Researcher: The site on the ribonuclease P protein component from Pseudomonadota mixes aromatic and aliphatic side chains with polar and positively charged ones. How can a binder cover the greasy parts while satisfying their polar neighbours?

The target sequence is: MNGVPDTQPRSRFPRHKRLLTASDYQRVFQQPQKSGGRALTVLARPSGWELARLGLAIPRKQIRRAVERNRVKRLIRESFRRHQDLLRGLDVVVIGRSELAKKNTQGVFECLENHWRRVSDRCRGRGTC

The starting minibinder, 93 residues long, is: HQEEEEEEEELEIYLEIIAAVMLDQLREYAGEEERLRMVEEGIRMFREMAANYSRRGLRIARRFLRRFVREVGDLLDRRVFREFIEIIREIMQ

Structure prediction before any mutation:
């Protein structure tokens, strides 16, 4: 009953760090650098912007329970926040698969770090594309 | 066969994501003209994405278009909806 909101806005996921429009997502989907495994796929493309931006896609067909979808979304945002320098200048989409919900927190973070590095390396080598 | 099925699943996922984002934007709309423009843009996105895949990609895109049209139909008047159908026919040729 005590709905006192928002006294500690620490690691928020603000709008300027998100992909917001269908066009934002389509641009990444056209010719992305990809890194995927059994749990998730990371797509990335240089955007021309200074900041890294993230789009999340956790299909209900893959992870049916909302609690599990919200958990994995929170973990992905946390990892994205921790890797801003690595991902600088990229538009990134993370697509979750069913095995993602089965991983513990450490497993999710390790998986994402590997994928962040791989797509960043590929985009950096082709940064003028 | 297996490679083709994976490509079709990938396209379905991308189209589903695009449709969800567009439907979110449409729910916040106030103007009919802007709604029509967004719908027209979405149809073009569906076709362009399908063209990068197998020839069956247009079949998949058409299925998502029909679902998208149904959900948007409640947000558009009938006159705008008829223009929407004409645009679909031109784009999906």
């Amino acid at each position: 009953m005590n709905g006192v909101p928002d006294t500690q806005p620490r690691s928020r996921f603000p709008r300027h760090k998100r992909l917001l429009t269908a066009s934002d997502y389509q641009r990444v989907f056209q010719q992305p650098q990809k890194s995927g495994g059994r749990a998730l796929t990371v797509l990335a493309r240089p955007s021309g912007w200074e900041l890294a931006r993230l789009g999340l896609a956790i299909p209900r067909k893959q992870i049916r329970r909302a609690v599990e979808r919200n958990r994995v979304k929170r973990l992905i945002r946390e990892s994205f926040r921790r890797h801003q320098d690595l991902l600088r200048g990229l538009d990134v989409v993370v697509i979750g698969r069913s095995e993602l919900a089965k991983k513990n927190t450490q497993g999710v973070f390790e998986c994402l770090e590997n994928h962040w590095r791989r797509v960043s390396d590929r985009c950096r080598g082709r940064g003028t594309c | 066969h297996q490679e083709e099925e994976e490509e079709e699943e990938e396209l379905e996922i991308y189209l589903e994501i695009i449709a969800a984002v567009m439907l979110d934007q449409l729910r916040e709309y106030a103007g009919e003209e802007e709604r029509l423009r967004m719908v027209e843009e979405g149809i073009r996105m569906f076709r362009e994405m399908a063209a990068n895949y197998s020839r069956r990609g247009l079949r998949i895109a058409r299925r998502f278009l029909r679902r998208f049209v149904r959900e948007v139909g409640d947000l558009l008047d009938r006159r705008v909806f008829r223009e929407f159908i004409e645009i679909i026919r031109e784009i999906m040729q």

Modeller: All structures and binding effects here are predicted by computation, not measured in a laboratory. Binder helix 1 lies against target Tyr25, Phe29 and nearby strand residues, while helix 2 meets the target helix around Gln26. Each step is compared with the baseline, the best design so far.

Researcher: What does valine 39 to alanine do?

Modeller: It ranks higher and becomes the baseline. Neither side chain at this helix 2 position touches the target consistently, and binder Met49 loses contact with target Phe29, so the contacts don't explain the gain.

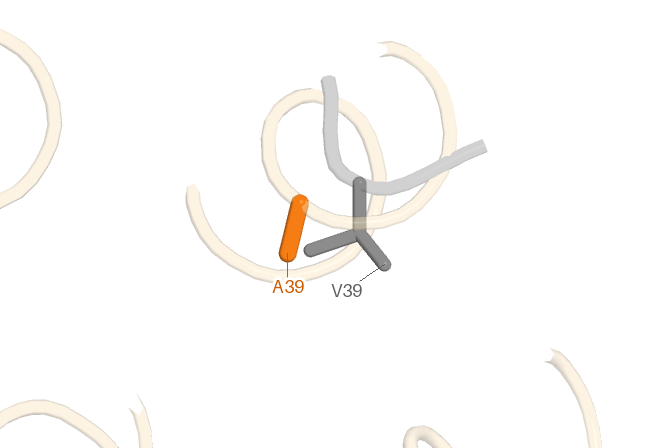
Valine 39 to alanine, with the old side chain gray and the new orange; target residues, blue in other close-ups, are too distant to appear. These views use one predicted model apiece and draw its polar contacts as dashes; the discussion ignores those that don't recur across predictions.

Researcher: What about valine 21 to threonine, methionine 22 to arginine and glutamine 25 to arginine?

Modeller: Computed binding goes down sharply, so they are dropped. The original helix 1 residues cover target Thr21, Ala22 and Tyr25, and the variant cannot be placed reliably. Added polarity and charge may suit that patch poorly, but the effects aren't separated.

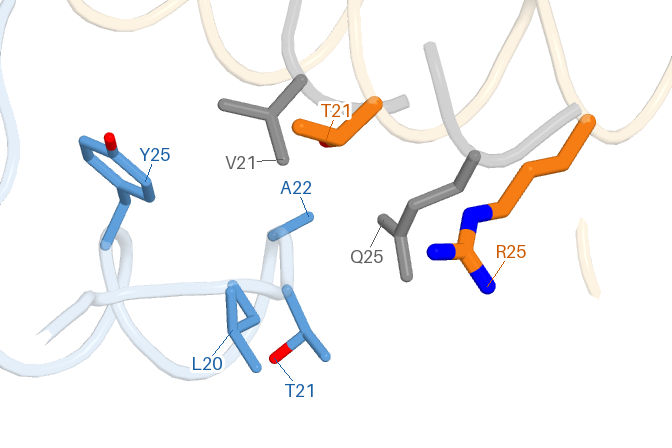
Valine 21 to threonine and glutamine 25 to arginine, near target Thr21, Ala22 and Tyr25.

Researcher: And valine 21 to methionine alone?

Modeller: That is expected to be a much weaker binder, so valine stays. It fits against target Thr21, Ala22 and Tyr25, whereas methionine gives no dependable binding arrangement. Both are hydrophobic, suggesting that shape matters here.

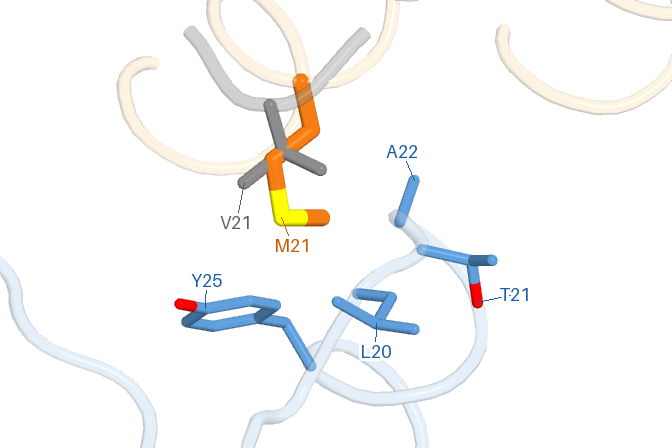
Valine 21 to methionine, overlaid on the earlier pose beside target Thr21, Ala22 and Tyr25.

Researcher: How about isoleucine 17 to valine, isoleucine 18 to aspartate and glutamate 48 to glutamine?

Modeller: The combination ranks far lower and is discarded, its placement uncertain. In the baseline both isoleucines touch target Tyr25 and Phe29, and binder Glu48 hydrogen-bonds to target Gln26. Burying aspartate's charge is a plausible cost, though no mutation is isolated.

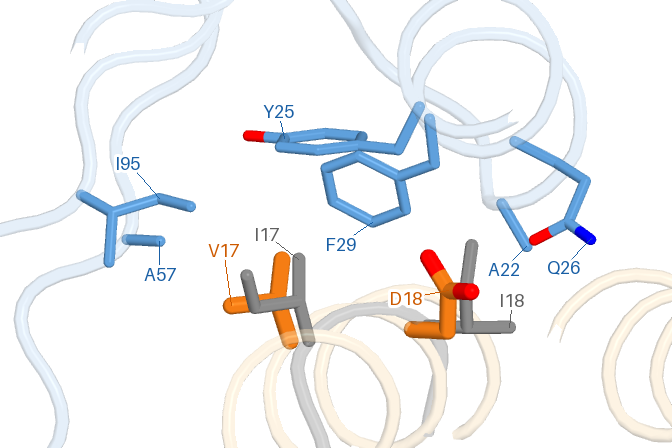
Isoleucine 17 to valine and isoleucine 18 to aspartate, near target Tyr25 and Phe29.

Researcher: What happens with glutamine 25 to isoleucine?

Modeller: It is predicted to diminish binding greatly, and glutamine remains. Glutamine rests on target Thr21 and hydrogen-bonds to the backbone of target Ala22. Isoleucine's side chain cannot make that bond, perhaps explaining why no convincing complex emerges.

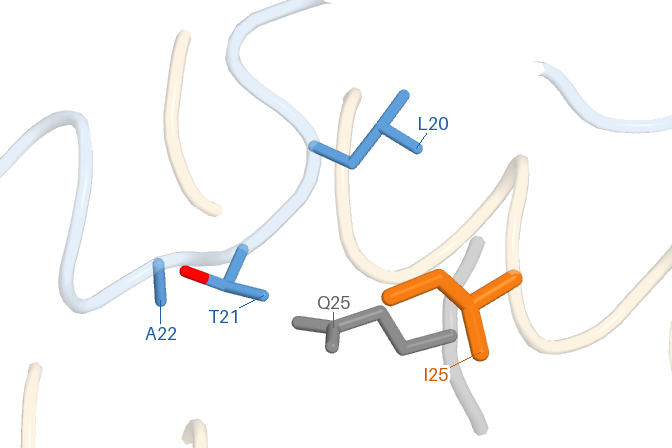
Glutamine 25 to isoleucine, beside target Leu20, Thr21 and Ala22.

Researcher: On helix 2, what about methionine 45 to alanine?

Modeller: Computed binding goes up, and alanine is kept. It retains methionine's contacts with target Ala22 and Gln26 but not Ser23, while binder Glu41 gains hydrogen bonds to target Thr21 and Ser23. The smaller residue may let the helix settle closer, outweighing losses elsewhere, including binder Glu48's hydrogen bond.

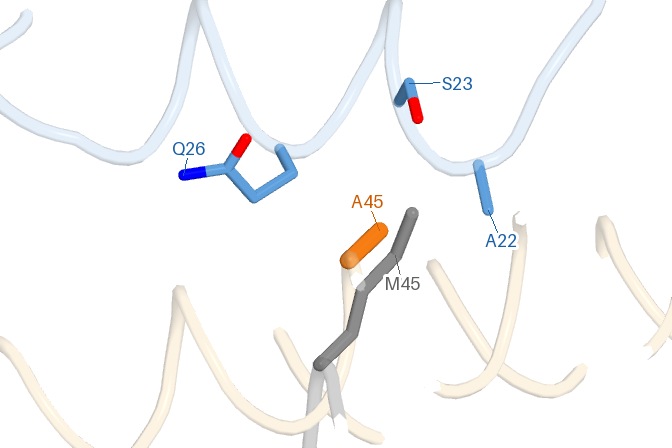
Methionine 45 to alanine, facing target Ala22, Ser23 and Gln26.

Researcher: And alanine 45 to tyrosine?

Modeller: It is computed to be highly unfavorable, so alanine stays. Alanine sits against target Ala22 and Gln26, where there is probably no room for a ring. The variant has no trustworthy placement.

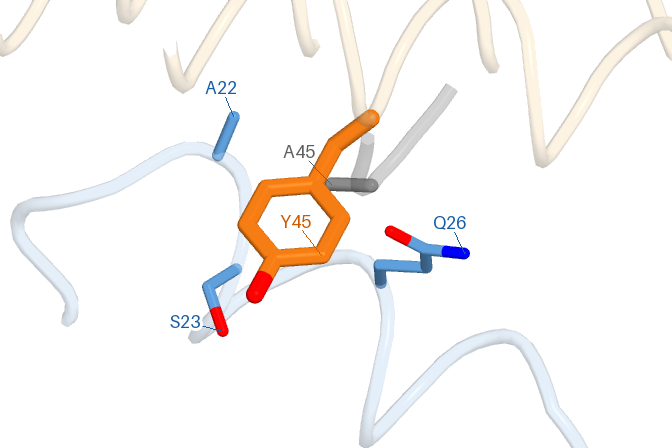
Alanine 45 to tyrosine, facing target Ala22, Ser23 and Gln26.

Researcher: What does isoleucine 17 to glutamate do?

Modeller: It ranks far lower and is not kept. Isoleucine nestles among target Tyr25, Phe29, Ala57 and Ile95. Glutamate loses Phe29 and Ile95 and picks up target Leu56 as the binder shifts. Despite new contacts elsewhere, binder Ile18 leaves target Gln26 and Phe29. This hydrophobic pocket probably tolerates charge poorly.

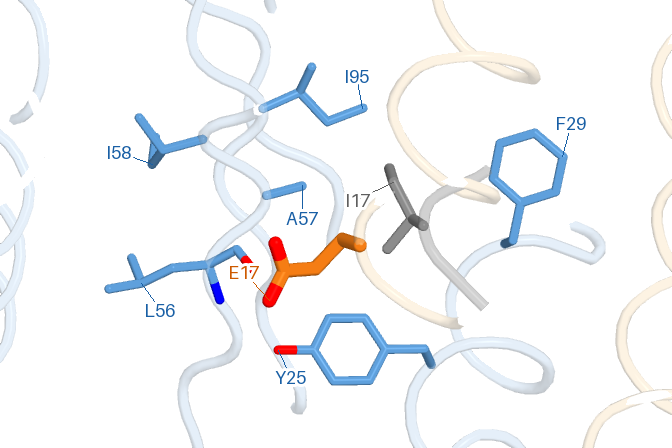
Isoleucine 17 to glutamate, among target Tyr25, Phe29, Leu56, Ala57 and Ile95.

Researcher: How does methionine 22 to alanine fare?

Modeller: It is predicted to boost binding and joins the baseline. Either side chain only grazes target Ala22. Binder Glu48 and Met49 gain contact with target Gln26, while binder Glu41 loses its bond to the backbone of target Ser23. The benefit may come indirectly, from the helices resettling.

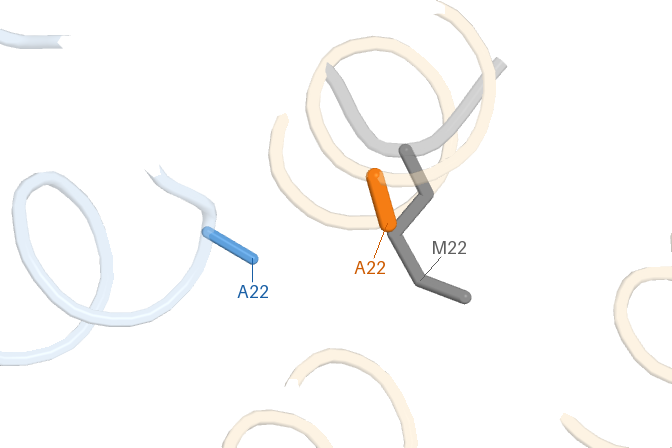
Binder methionine 22 to alanine, beside target Ala22.

Researcher: And leucine 23 to isoleucine?

Modeller: Computed binding is essentially unchanged, so leucine stays. Neither residue makes lasting contact with the target from this helix 1 position.

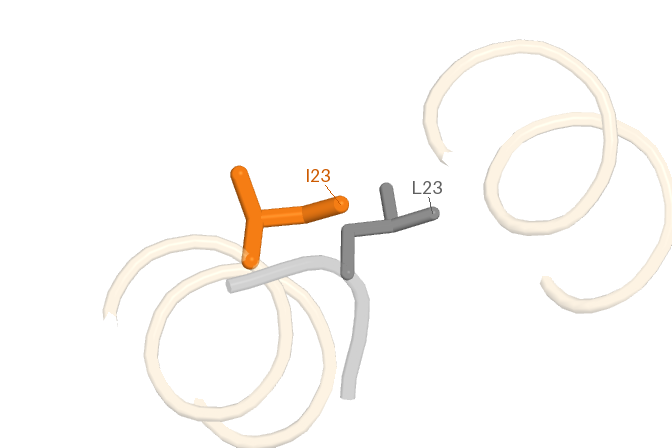
Leucine 23 to isoleucine, with no target residue near enough to show.

Researcher: What about glutamate 48 to arginine?

Modeller: It ranks about the same, and the baseline keeps glutamate. Both lie against target Gln26, and arginine adds a hydrogen bond to target Ser23. That bond may merely replace one with water.

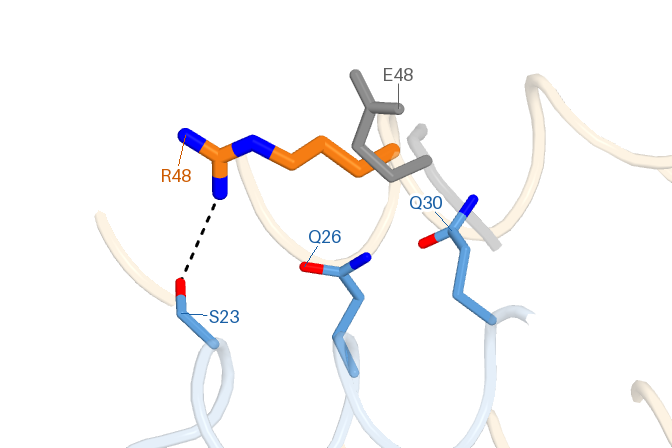
Glutamate 48 to arginine, near target Ser23, Gln26 and Gln30.

Researcher: What does alanine 45 to tyrosine do on the present baseline?

Modeller: Again it is expected to give a much weaker binder, and is dropped. Alanine still touches target Ala22 and Gln26, and tyrosine again leaves the pose unresolved. Shortening binder residue 22 apparently makes no room for the ring.

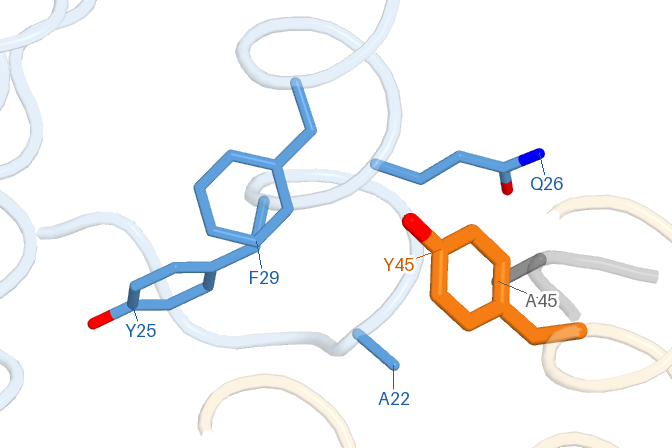
Alanine 45 to tyrosine, with target Ala22, Tyr25, Gln26 and Phe29.

Researcher: And tyrosine 14 to phenylalanine?

Modeller: Computed binding goes down, so tyrosine stays. Both rings reach from helix 1 to target Phe29 and Leu43. The hydroxyl seems useful, but the contacts don't show why.

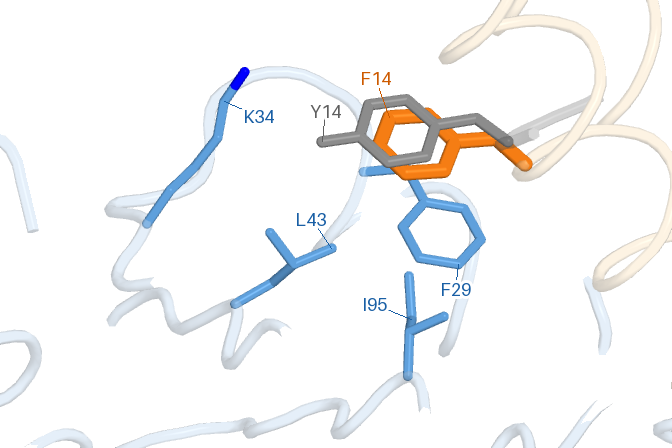
Tyrosine 14 to phenylalanine, near target Phe29, Lys34 and Leu43.

Researcher: What about isoleucine 13 to glutamate, glutamate 48 to arginine and methionine 49 to leucine?

Modeller: Together they are computed to be favorable, and all carry forward. Where isoleucine only brushes target Ile95, glutamate lies against it and forms a salt bridge with target Arg97. Binder Arg48 adds hydrogen bonds to target Ser23, Gln26 and Gln30. Leucine keeps methionine's contact with target Phe29 and trades Gln26 for Gln30, which binder Asn52 now also engages. Arginine alone is neutral, so the gain probably needs at least one partner mutation.

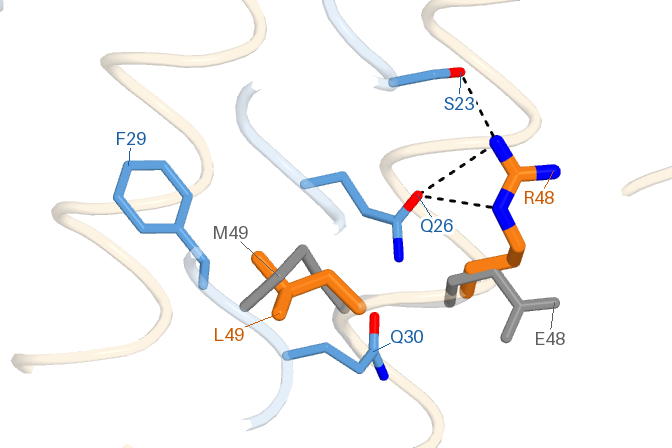
Methionine 49 to leucine and glutamate 48 to arginine, along target Ser23, Gln26, Phe29 and Gln30.

Researcher: How about isoleucine 17 to methionine, valine 21 to alanine and alanine 45 to histidine?

Modeller: This step ranks far lower, leaving the baseline intact. It alters the residues fitting the hydrophobic pocket, target Thr21 and Tyr25, and target Ala22 and Gln26, respectively. Mismatched sizes are plausible, but with three changes and no reliable complex, the cause stays open.

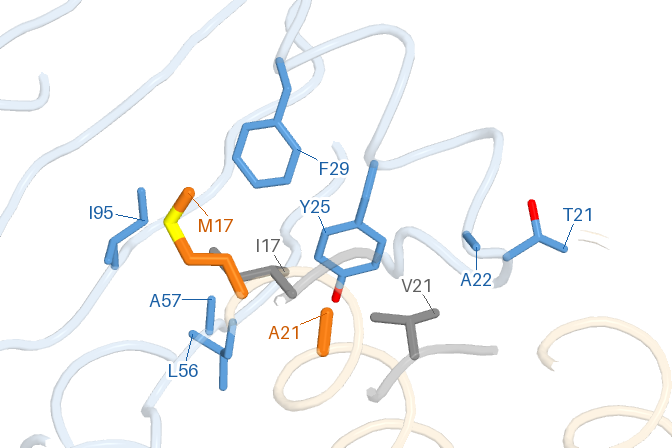
Isoleucine 17 to methionine and valine 21 to alanine, near target Thr21, Tyr25, Phe29 and Ile95.

Researcher: And glutamate 32 to glutamine, glutamate 41 to aspartate and asparagine 52 to arginine?

Modeller: The result is expected to be a stronger binder and becomes the baseline. Aspartate gives up glutamate's contacts with target Thr21, keeps Ser23, and adds hydrogen bonds to the backbone of target Ala22 and Ser23. A short carboxylate suits such exposed amides at a helix's start. Binder Arg52 keeps asparagine's bond to the backbone of target Gln30 but loses the side-chain bond. Binder residue 32 still has no steady contact, and binder Gln25 gains target Leu20. No single mutation can take the credit.

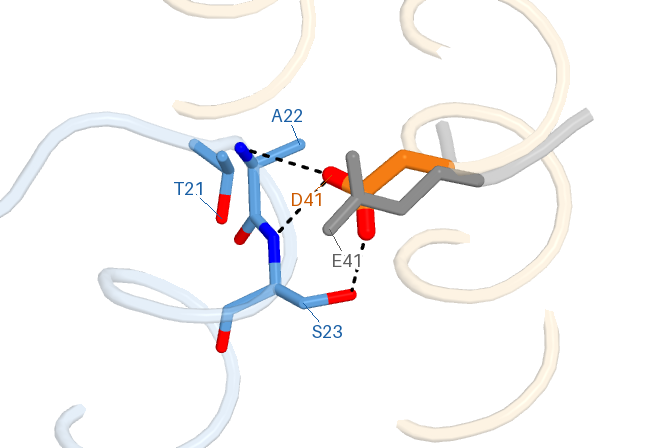
Glutamate 41 to aspartate, beside target Thr21, Ala22 and Ser23.

Researcher: What about isoleucine 17 to phenylalanine, arginine 48 to lysine and leucine 49 to valine?

Modeller: They are predicted to diminish binding greatly and are discarded. Phenylalanine keeps target Phe29 and Ala57 but loses Tyr25 and Ile95. Valine touches target Gln26 instead of Phe29 and Gln30, while lysine preserves arginine's contacts. Poorer hydrophobic packing is a likely cause, though the mutations aren't separated.

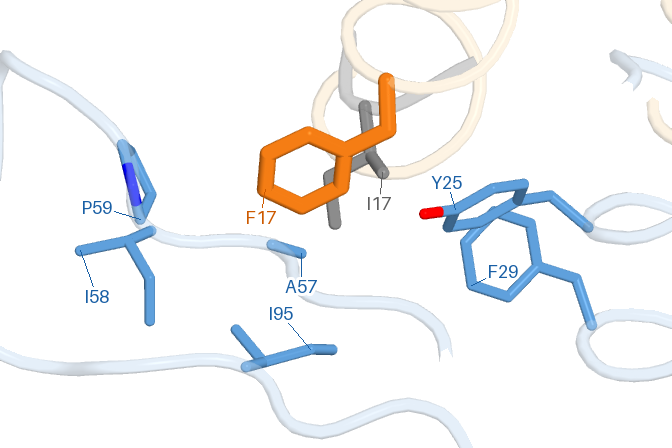
Isoleucine 17 to phenylalanine, among target Tyr25, Phe29, Ala57 and Ile95.

Researcher: Which design is best overall?

Modeller: The one carrying Glu13, Ala22, Gln32, Ala39, Asp41, Ala45, Arg48, Leu49 and Arg52. It ranks far higher than the start, and its interface is predicted with confidence.

Its sequence is: HQEEEEEEEELEEYLEIIAAVALDQLREYAGQEERLRMAEDGIRAFRRLAARYSRRGLRIARRFLRRFVREVGDLLDRRVFREFIEIIREIMQ

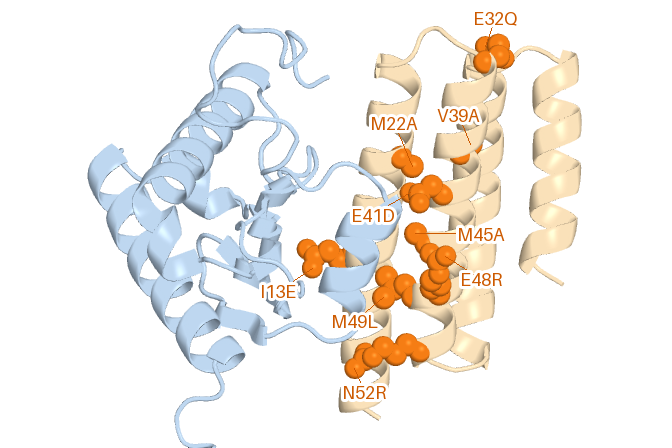
The whole final complex, with the target pale blue, the binder pale orange and side chains that differ from the start as orange spheres.

Researcher: So what does this target want from a binder?

Modeller: The predictions favor a closely fitted hydrophobic centre. Binder Ile17 fills the pocket of target Tyr25, Phe29, Ala57 and Ile95. Binder Tyr14, Ile18 and Leu49 surround that Phe29, while compact Val21 and tiny Ala45 on the binder fit against the target helix.

Around this, they favor polar partners: binder Glu10, Glu13 and Glu16 for target Lys34, Arg97 and Lys61, binder Asp41 for the start of the target helix, and binder Arg48 and Arg52 for target Gln30. Their individual benefits are not established.

On the binder, the predictions argue against charge at 17, methionine at 21, isoleucine replacing Gln25, a bulky ring at 45, and removing the hydroxyl of Tyr14.